Substitutions at the interface between a 65-residue minibinder and a bacterial glyoxalase-family protein

The most distinctive feature of this site was a phenylalanine on a loop of the target, a bacterial protein of the glyoxalase/bleomycin resistance/dioxygenase family. The structures and the outcomes described here were all computed by a prediction model, and no experiment has tested them.

Target sequence: MVTKLSHVCIYVLDQDSAKEFYVDKLGFKVNTDAEYGEGFRWLTVTPPEQPDLEISLMAIKPGMALDEEAAAAMRTLVQKGHFGVGAMESPDIRKTYEELKAKGVKFRSEPEEQFYGIEAVLQDDSGNWFSLCQRAEVTVA
Starting minibinder sequence: SLRERMKREMKEVVPLLKDEERMKKLMEDFLDKRDFDDPETAGAILHAESFMNDVEREAKRRGIR

Here is the predicted structure of the unmutated complex.
């Protein structure tokens, strides 16, 4: 039985810039930041409410995970903003939006009310984008 | 189509919600305004399906469905 998703990867253009984005701007915590031979840097971050989830911020370059052709393709997708990674949550998206905007975070859309909550689309420093939502309370009749 | 399937799901969920008229309006706006060919809509659908699943789950827990 598979019970958890423990690690996921986000491909980034520059690991130092990505660390600043996810840690200093979004408020994620560093789990691991270690160099392994041949210039490989294992950089993982975790959302403050999901301590068991490690997000590997992987450099887009040829090496163990990507050959030259795959790295070039991945870089193109990310740089052109065609790569959506997933969904994130905020308990107060309008406040989060103002705070992140003040830190220079780019949003593709402003917070807007939907039936499932209030939603905006943000992007990281590399061009990856996420749907950010303040979830509506579930109130049944 | 994906739009039509969501519309059917919404019809089943709306009667379960406390603020039915407001939620119906918001759901209709979603269907009318979203471009279902835009990749960003996939992110919105993740949140939307999660919400509708939570409503179904809560209704079953409360014995109203």
């Amino acid at each position: 039985m598979v019970t958890k998703l423990s690690h996921v990867c986000i491909y980034v253009l520059d690991q130092d810039s990505a660390k600043e984005f996810y840690v200093d701007k979004l408020g994620f915590k560093v789990n691991t930041d270690a160099e392994y031979g041949e210039g490989f840097r294992w950089l993982t971050v975790t959302p403050p409410e999901q301590p068991d989830l490690e997000i590997s911020l992987m450099a887009i370059k040829p090496g163990m995970a990507l050959d030259e052709e795959a790295a070039a393709a991945m870089r193109t997708l990310v740089q052109k903003g065609h790569f959506g990674v997933g969904a994130m949550e905020s308990p107060d998206i309008r406040k989060t939006y103002e705070e992140l905007k003040a830190k220079g975070v780019k949003f593709r859309s402003e917070p807007e009310e939907q039936f499932y909550g209030i939603e905006a689309v943000l992007q990281d420093d590399s061009g990856n984008w996420f749907s950010l939502c303040q979830r509506a309370e579930v109130t049944v009749a | 189509s994906l739009r039509e399937r969501m519309k059917r799901e919404m019809k089943e969920v709306v009667p379960l919600l406390k603020d039915e008229e407001r939620m119906k309006k918001l759901m209709e706006d979603f269907l009318d305004k979203r471009d279902f060919d835009d990749p960003e809509t996939a992110g919105a659908i993740l949140h939307a399906e999660s919400f509708m699943n939570d409503v179904e789950r809560e209704a079953k827990r409360r014995g109203i469905r």

The phenylalanine was F115 of the target. In the starting design, M10, M23, L26, M27, F30, A48, F51 and M52 of the binder all gathered around it, with Y116 of the target beside them. Around this greasy centre lay charged target residues (R108, E113, E119, R135), a strand surface including A87, W129, S131 and C133, and a tail running from V138 to A141. Binder helix 2 covered mainly the F115 side, while helix 3 crossed the strands and reached the tail. Each mutant below was compared with the working design, the best found up to that point.

The first mutant combined R22N and F30Y on helix 2 with G43S near the start of helix 3. It was predicted to impair binding, so the working design stayed as it was. R22 had formed a salt bridge with E113 of the target, and N22 made no steady contact. Y30 still lay against F115 and Y116, and S43 gained a contact with W129. The lost charge pairing probably contributed, though the three substitutions were not separated.

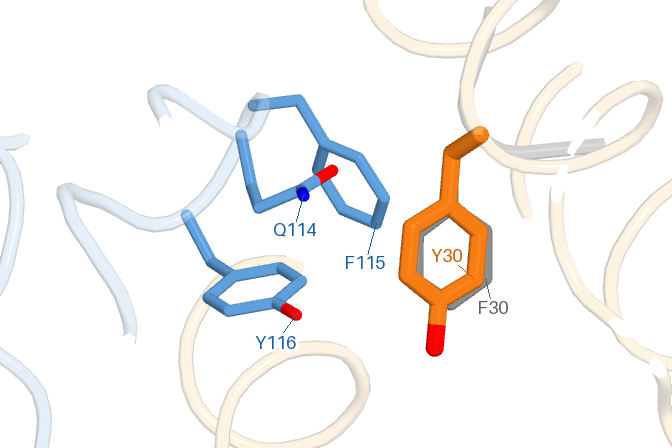
Close-up of F30Y with Q114, F115 and Y116 of the target; the old side chain is gray, the new one orange and the target's residues blue. Dashes in these pictures mark polar contacts in a single prediction; the text goes by what most predictions agree on, which may be fewer bonds.

The next mutant carried L26M alone, in the middle of helix 2. Predicted binding was essentially unchanged, and L26 was kept. L26 had rested on F115; M26 did the same and also touched E113 and Q114. Both side chains are apolar and of similar size, which probably explains the neutral result.

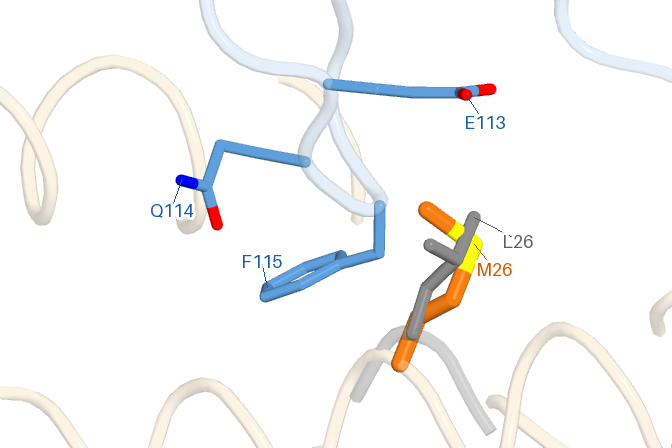
Close-up of L26M with E113, Q114 and F115 of the target.

R34I, in the loop after helix 2, was then joined with E58H and A59K, near the end of helix 3. This mutant was expected to hurt binding badly, and it was set aside. R34 had paired with E119 and hydrogen-bonded to Y116, while E58 had lain along V138 and V140. The model no longer placed the mutant reliably on the target, so no new contacts can be read. Losing the positive charge opposite E119 may have mattered, but the blame cannot be divided.

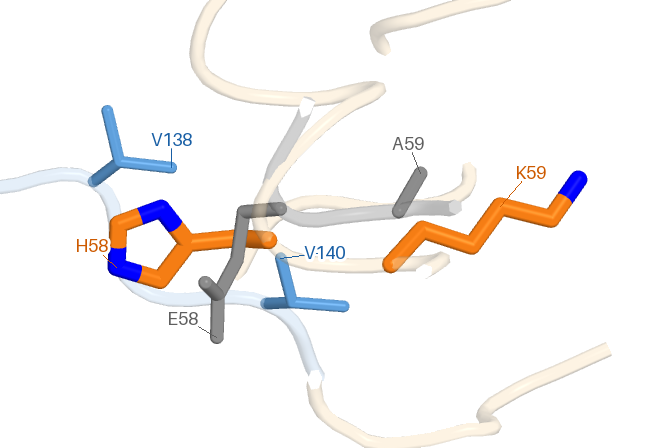
Close-up of E58H and A59K with V138 and V140 of the target.

L16F at the end of helix 1 was combined with S50E and F51V on helix 3. The mutant was predicted to impair binding, and the working design was retained. E50 replaced a hydrogen bond to R135 with a salt bridge, yet V51 no longer touched F115, A136 or V138, which F51 had covered. The backbone pairing of residue 16 also moved from A141 to T139. The smaller side chain at 51 probably left F115 less well covered, an inference clouded by the other two changes.

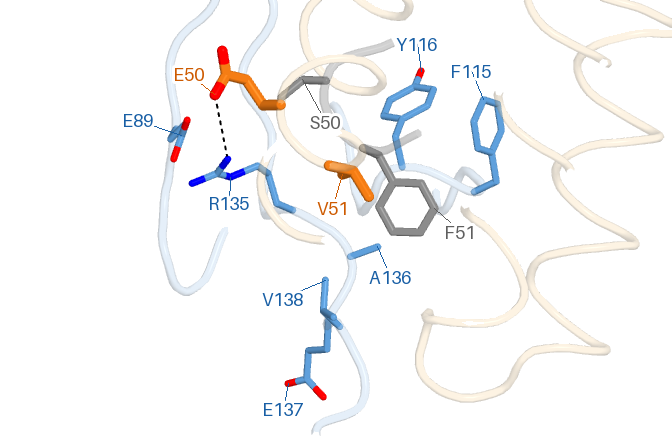
Close-up of F51V and S50E with E89, F115, Y116, R135, A136, E137 and V138 of the target.

A44M, on helix 3, was tested by itself. It was predicted to make little difference, and A44 stayed. M44 settled against E119, whereas A44 had made only slight contacts. In exchange, R34 lost its bonds to Y116 and E119, and H47 lost one to the backbone of S131. The new apolar contact may have offset these polar losses.

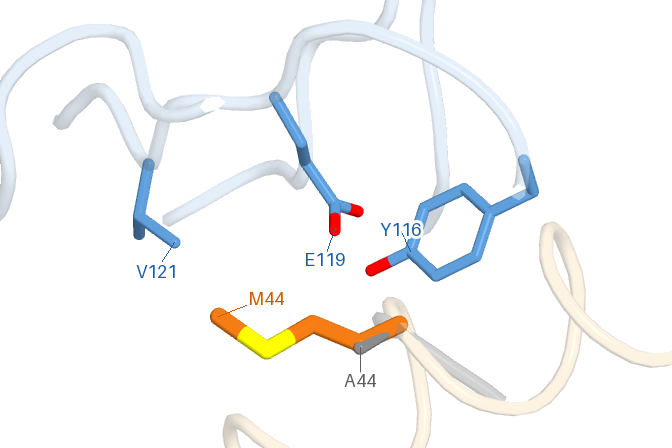
Close-up of A44M with Y116, E119 and V121 of the target.

Another single substitution, A48K, also on helix 3, left predicted binding about level, and A48 was kept. A48 had touched F115 and Y116; K48 kept only F115, while neighbouring A44 and H47 picked up contacts with Y116, E119 and S131. The long, partly apolar lysine chain could evidently be accommodated here, without predicted benefit.

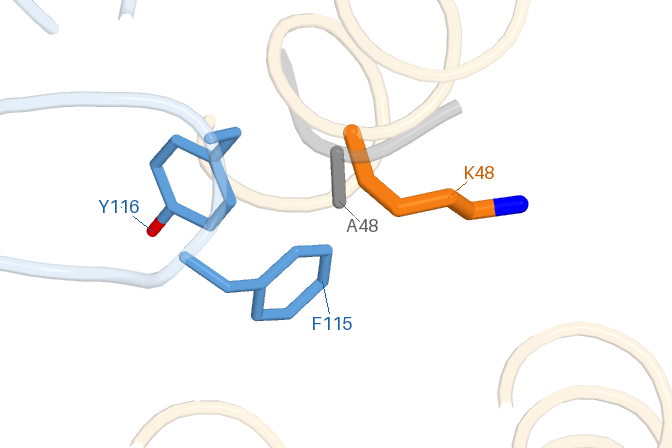
Close-up of A48K with F115 and Y116 of the target.

L26Y on helix 2 was next made together with A44Y and F51L on helix 3. The mutant was expected to hurt binding severely and was not carried forward. L26 and F51 had both covered F115, but the model gave no dependable placement for the mutant. Two added tyrosines may have been too bulky for a closely packed interface, though no single substitution can be held responsible.

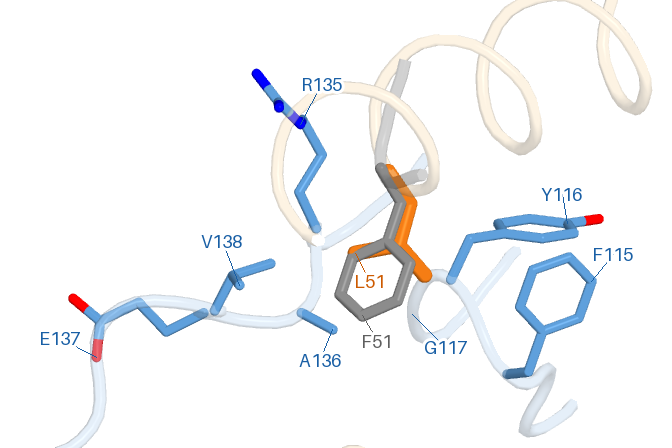
Close-up of F51L with F115, Y116, G117, R135, A136, E137 and V138 of the target.

A59Q, near the end of helix 3, was made alone. It was predicted to impair binding, so A59 remained. Both the alanine and the glutamine only grazed V140, and K18 even gained a contact with A141. The contacts offer little explanation; a larger polar side chain beside apolar V140 may simply have been unwelcome.

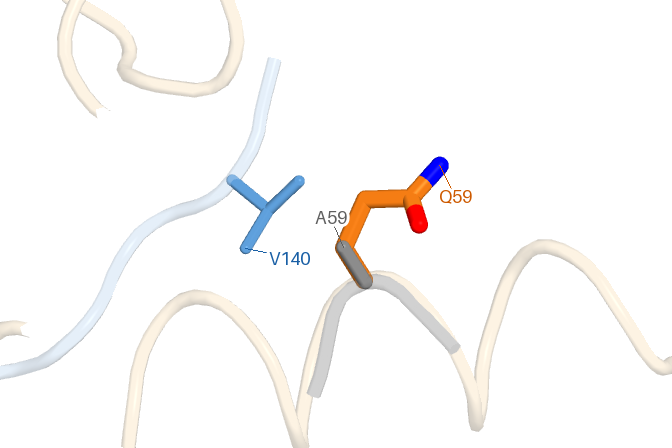
Close-up of A59Q with V140 of the target.

H47W, at the middle of helix 3, was also made alone. It was predicted to improve binding and became part of the working design. H47 had touched A87, Y116 and C133 and hydrogen-bonded to S131 through both its side chain and its backbone. W47 kept the side-chain bond and spread further, onto M88, E89 and R135. The larger aromatic surface is the likely reason.

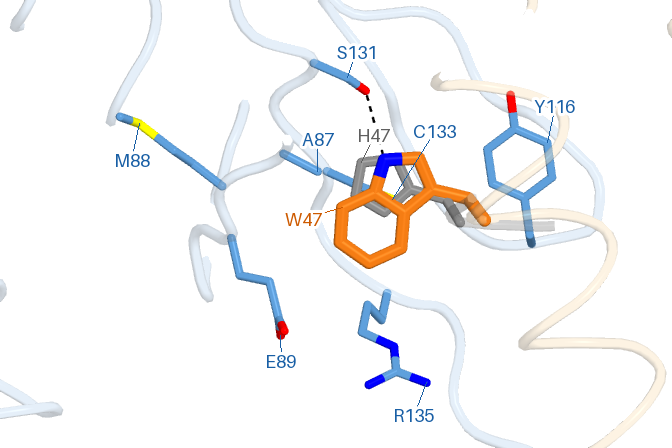
Close-up of H47W with A87, M88, E89, Y116, S131, C133 and R135 of the target.

On that W47 background, G43N near the start of helix 3 was expected neither to help nor to hurt, and G43 was kept. N43 gained a hydrogen bond to the backbone of G86 and lay against S131, where G43 had made only faint contacts. The new bond brought no predicted gain, and the contacts do not show why.

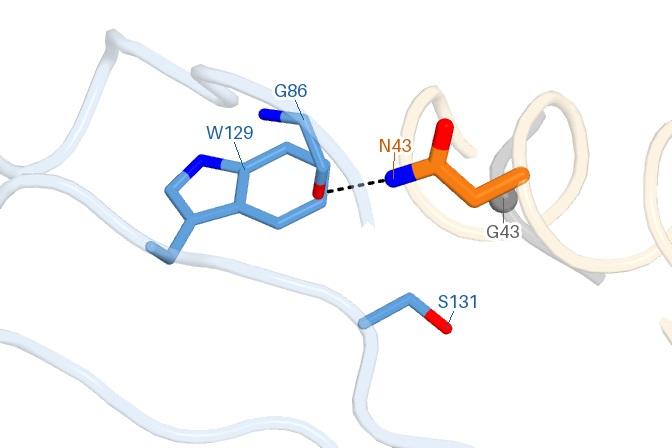
Close-up of G43N with G86, W129 and S131 of the target.

L26Y was then combined with A59V and R62V, both towards the end of helix 3. Predicted binding fell sharply, and the working design was unchanged. L26 had touched E113 and F115, and R62 had lain along V140; the mutant had no trustworthy pose from which to read replacements. The bulkier, more polar tyrosine may have fitted poorly at position 26, but again it did not act alone.

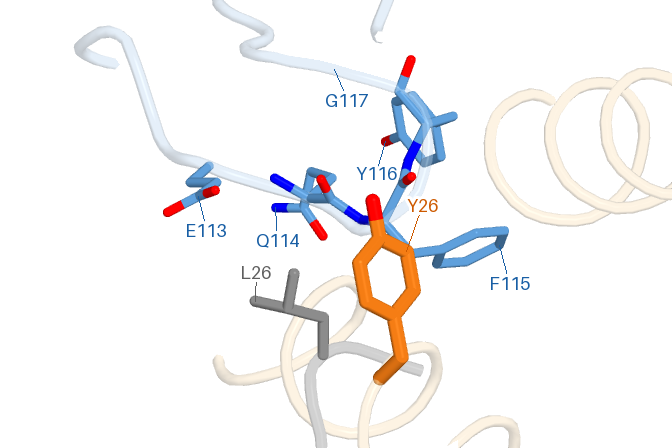
Close-up of L26Y, with the variant laid onto the earlier design's pose and E113, Q114, F115, Y116 and G117 of the target drawn.

M23R and F30Y on helix 2 were joined with E58N on helix 3. This mutant too was expected to hurt binding badly and was dropped. M23 and F30 had both covered F115, and E58 had touched V138 and V140, but the mutant was not placed with confidence. Introducing a charge at position 23, against an aromatic ring, is a plausible cause, though not an isolated one.

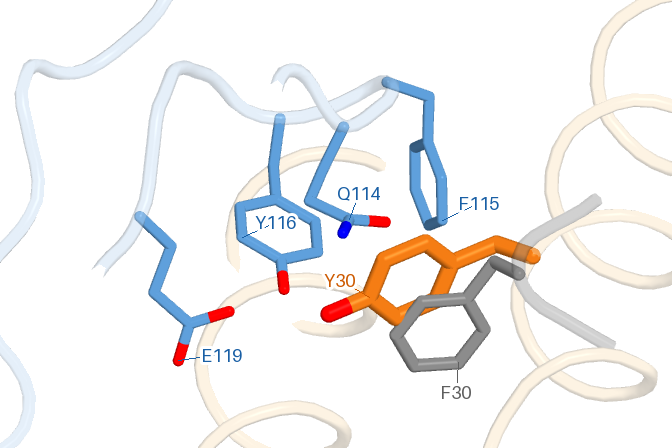
Close-up of F30Y, with the variant laid onto the earlier design's pose and Q114, F115, Y116 and E119 of the target drawn.

Three substitutions on helix 3 came next: E40A, W47L and A48G. Together they were predicted to improve binding, and all three were carried forward. L47 kept A87, Y116 and C133 but gave up the wider reach of W47 and its bond to S131. A40 still touched W129, and D38 took over the salt bridge with R108 that E40 had made. G48 only brushed F115 and Y116. Relief of crowding by the smaller side chains is one possible reason, but the contacts do not settle it.

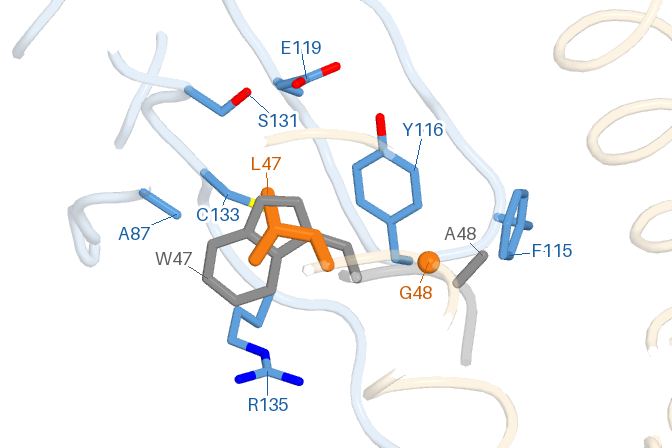
Close-up of W47L and A48G with A87, F115, Y116, E119, S131, C133 and R135 of the target.

T41S, at the start of helix 3, was predicted to leave binding much as before, and T41 was kept. Neither side chain had a steady target contact; only neighbouring A42 shifted, from V85 to G84. So small a change away from the target would be expected to matter little.

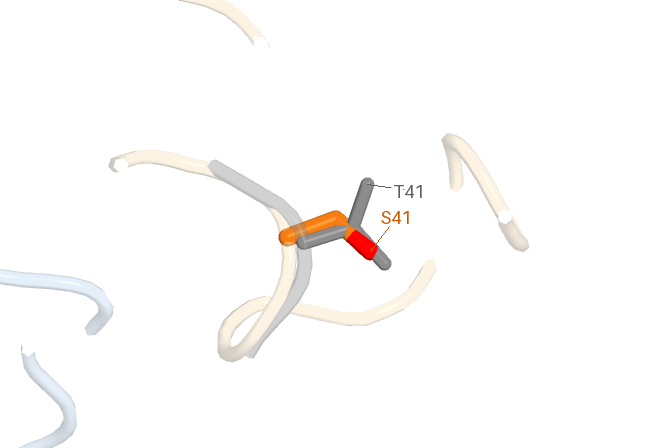
Close-up of T41S, with no target residue close enough to be drawn.

A42K, A44S and L46A, all on helix 3, were introduced together. The mutant was predicted to improve binding, and the three substitutions entered the working design. S44 added side-chain hydrogen bonds to E119 and S131 while its backbone kept the existing bond to S131. K42 rested on G84 instead of V85, and residue 46 had no steady target contact before or after. The small hydroxyl beside polar neighbours is a reasonable explanation, but the share of each substitution is unknown.

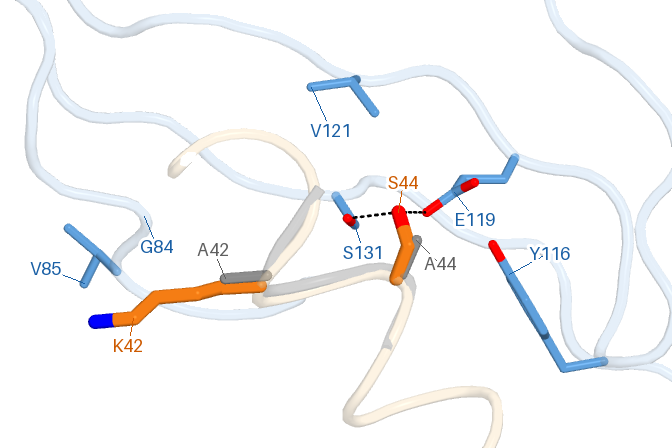
Close-up of A44S and A42K with G84, V85, Y116, E119, V121 and S131 of the target.

D38E, in the loop before helix 3, was made alone. It was predicted to impair binding, and D38 stayed. Both acids formed the salt bridge with R108, so the listed contacts do not explain the loss; the longer side chain may have suited the position less well.

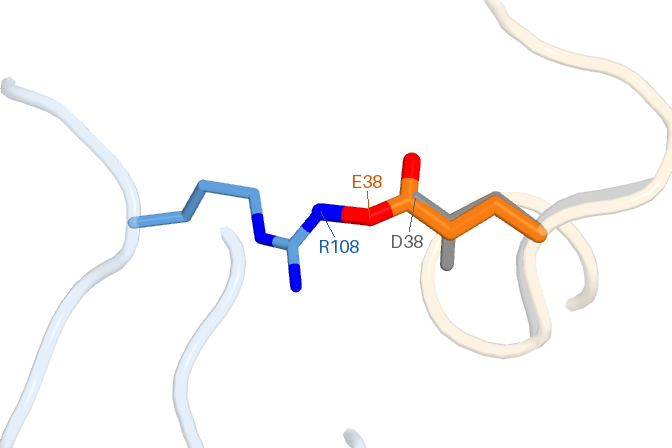
Close-up of D38E with R108 of the target.

M27V on helix 2 was combined with L47F and A59V on helix 3. The mutant was expected to hurt binding, and the working design was left alone. F47 reached E89, S131 and R135 beyond the contacts of L47, V27 still touched F115, and V59 now rested on V140. However, S44 lost both bonds to S131. The bulkier ring at 47 may have disturbed its neighbours, although the other two substitutions could also have contributed.

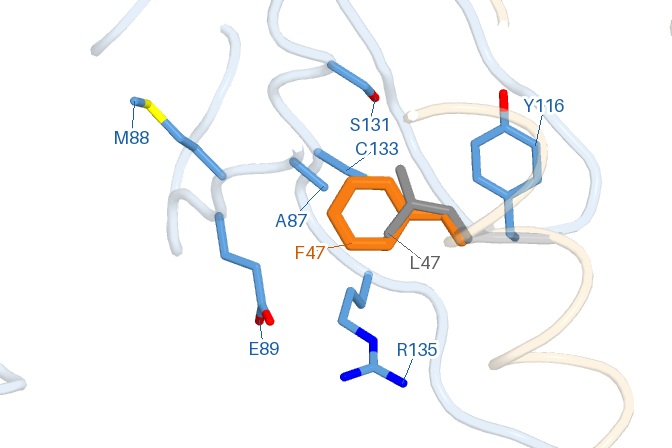
Close-up of L47F with A87, M88, E89, Y116, S131, C133 and R135 of the target.

Finally, L47E and V55A on helix 3 were joined with I64M near the C-terminus. Predicted binding dropped steeply, and none was adopted. E47 formed a salt bridge with R135 but lost A87 and C133; A55 barely reached V138, which V55 had covered; and D38 lost its salt bridge with R108. M64 kept V140 and added A141. A charge in place of an apolar side chain probably cost more than its new pairing returned, with the trimmed V55 a possible second cause.

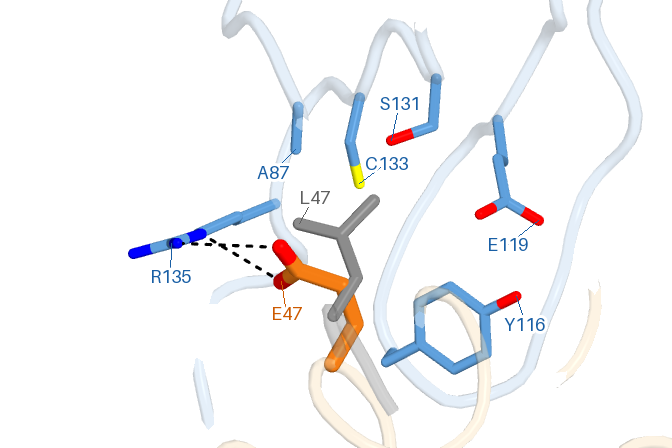
Close-up of L47E with A87, Y116, E119, S131, C133 and R135 of the target.

The best design overall was therefore the one reached with A42K, A44S and L46A, which also carried E40A, L47 in place of the original H47, and A48G. It was predicted to bind far better than the starting design.

Final minibinder sequence: SLRERMKREMKEVVPLLKDEERMKKLMEDFLDKRDFDDPATKGSIALGESFMNDVEREAKRRGIR

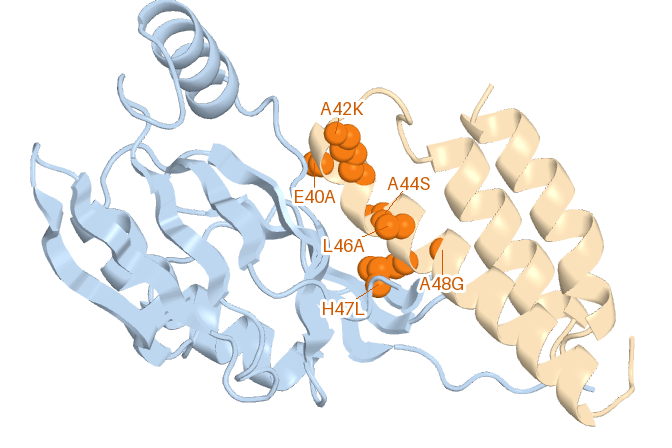
The whole final complex, with the target pale blue, the binder pale orange and the side chains that differ from the start shown as orange spheres.

Taken together, the predictions favored a binder that covers F115 of the target with apolar side chains from two helices. M10, M23, L26, M27, F30 and F51 did this in the final design. Methionine could stand in for leucine at 26, whereas mutants with tyrosine at 26, arginine at 23, or a smaller residue at 51 all fared worse, always in company with other changes.

Position 47, facing A87, Y116 and C133, favored an apolar side chain. Tryptophan alone was predicted to beat histidine; leucine then came in with a further predicted gain, while phenylalanine and glutamate appeared in losing mutants. At 44, a small serine near E119 and S131 was part of a favorable combination, and methionine offered no advantage over alanine. Position 59, near V140, was best left as alanine: glutamine alone was predicted to hurt, and mutants with lysine or valine there also lost. Along the tail, V55, E58, R62 and I64 kept V138 and V140 covered, and no mutant that altered them was predicted to improve binding.

Charges were favored at the rim, opposite their partners: R22 with E113, R34 with E119, and D38 with R108. Aspartate was preferred to glutamate at 38, even though both paired with R108. The evidence for R34 was weaker, since A44M lost its bonds without a predicted penalty. What the predictions advised against was charge within the apolar centre, added bulk where helix 3 lies close to the strands, and judging a substitution by its number of contacts alone.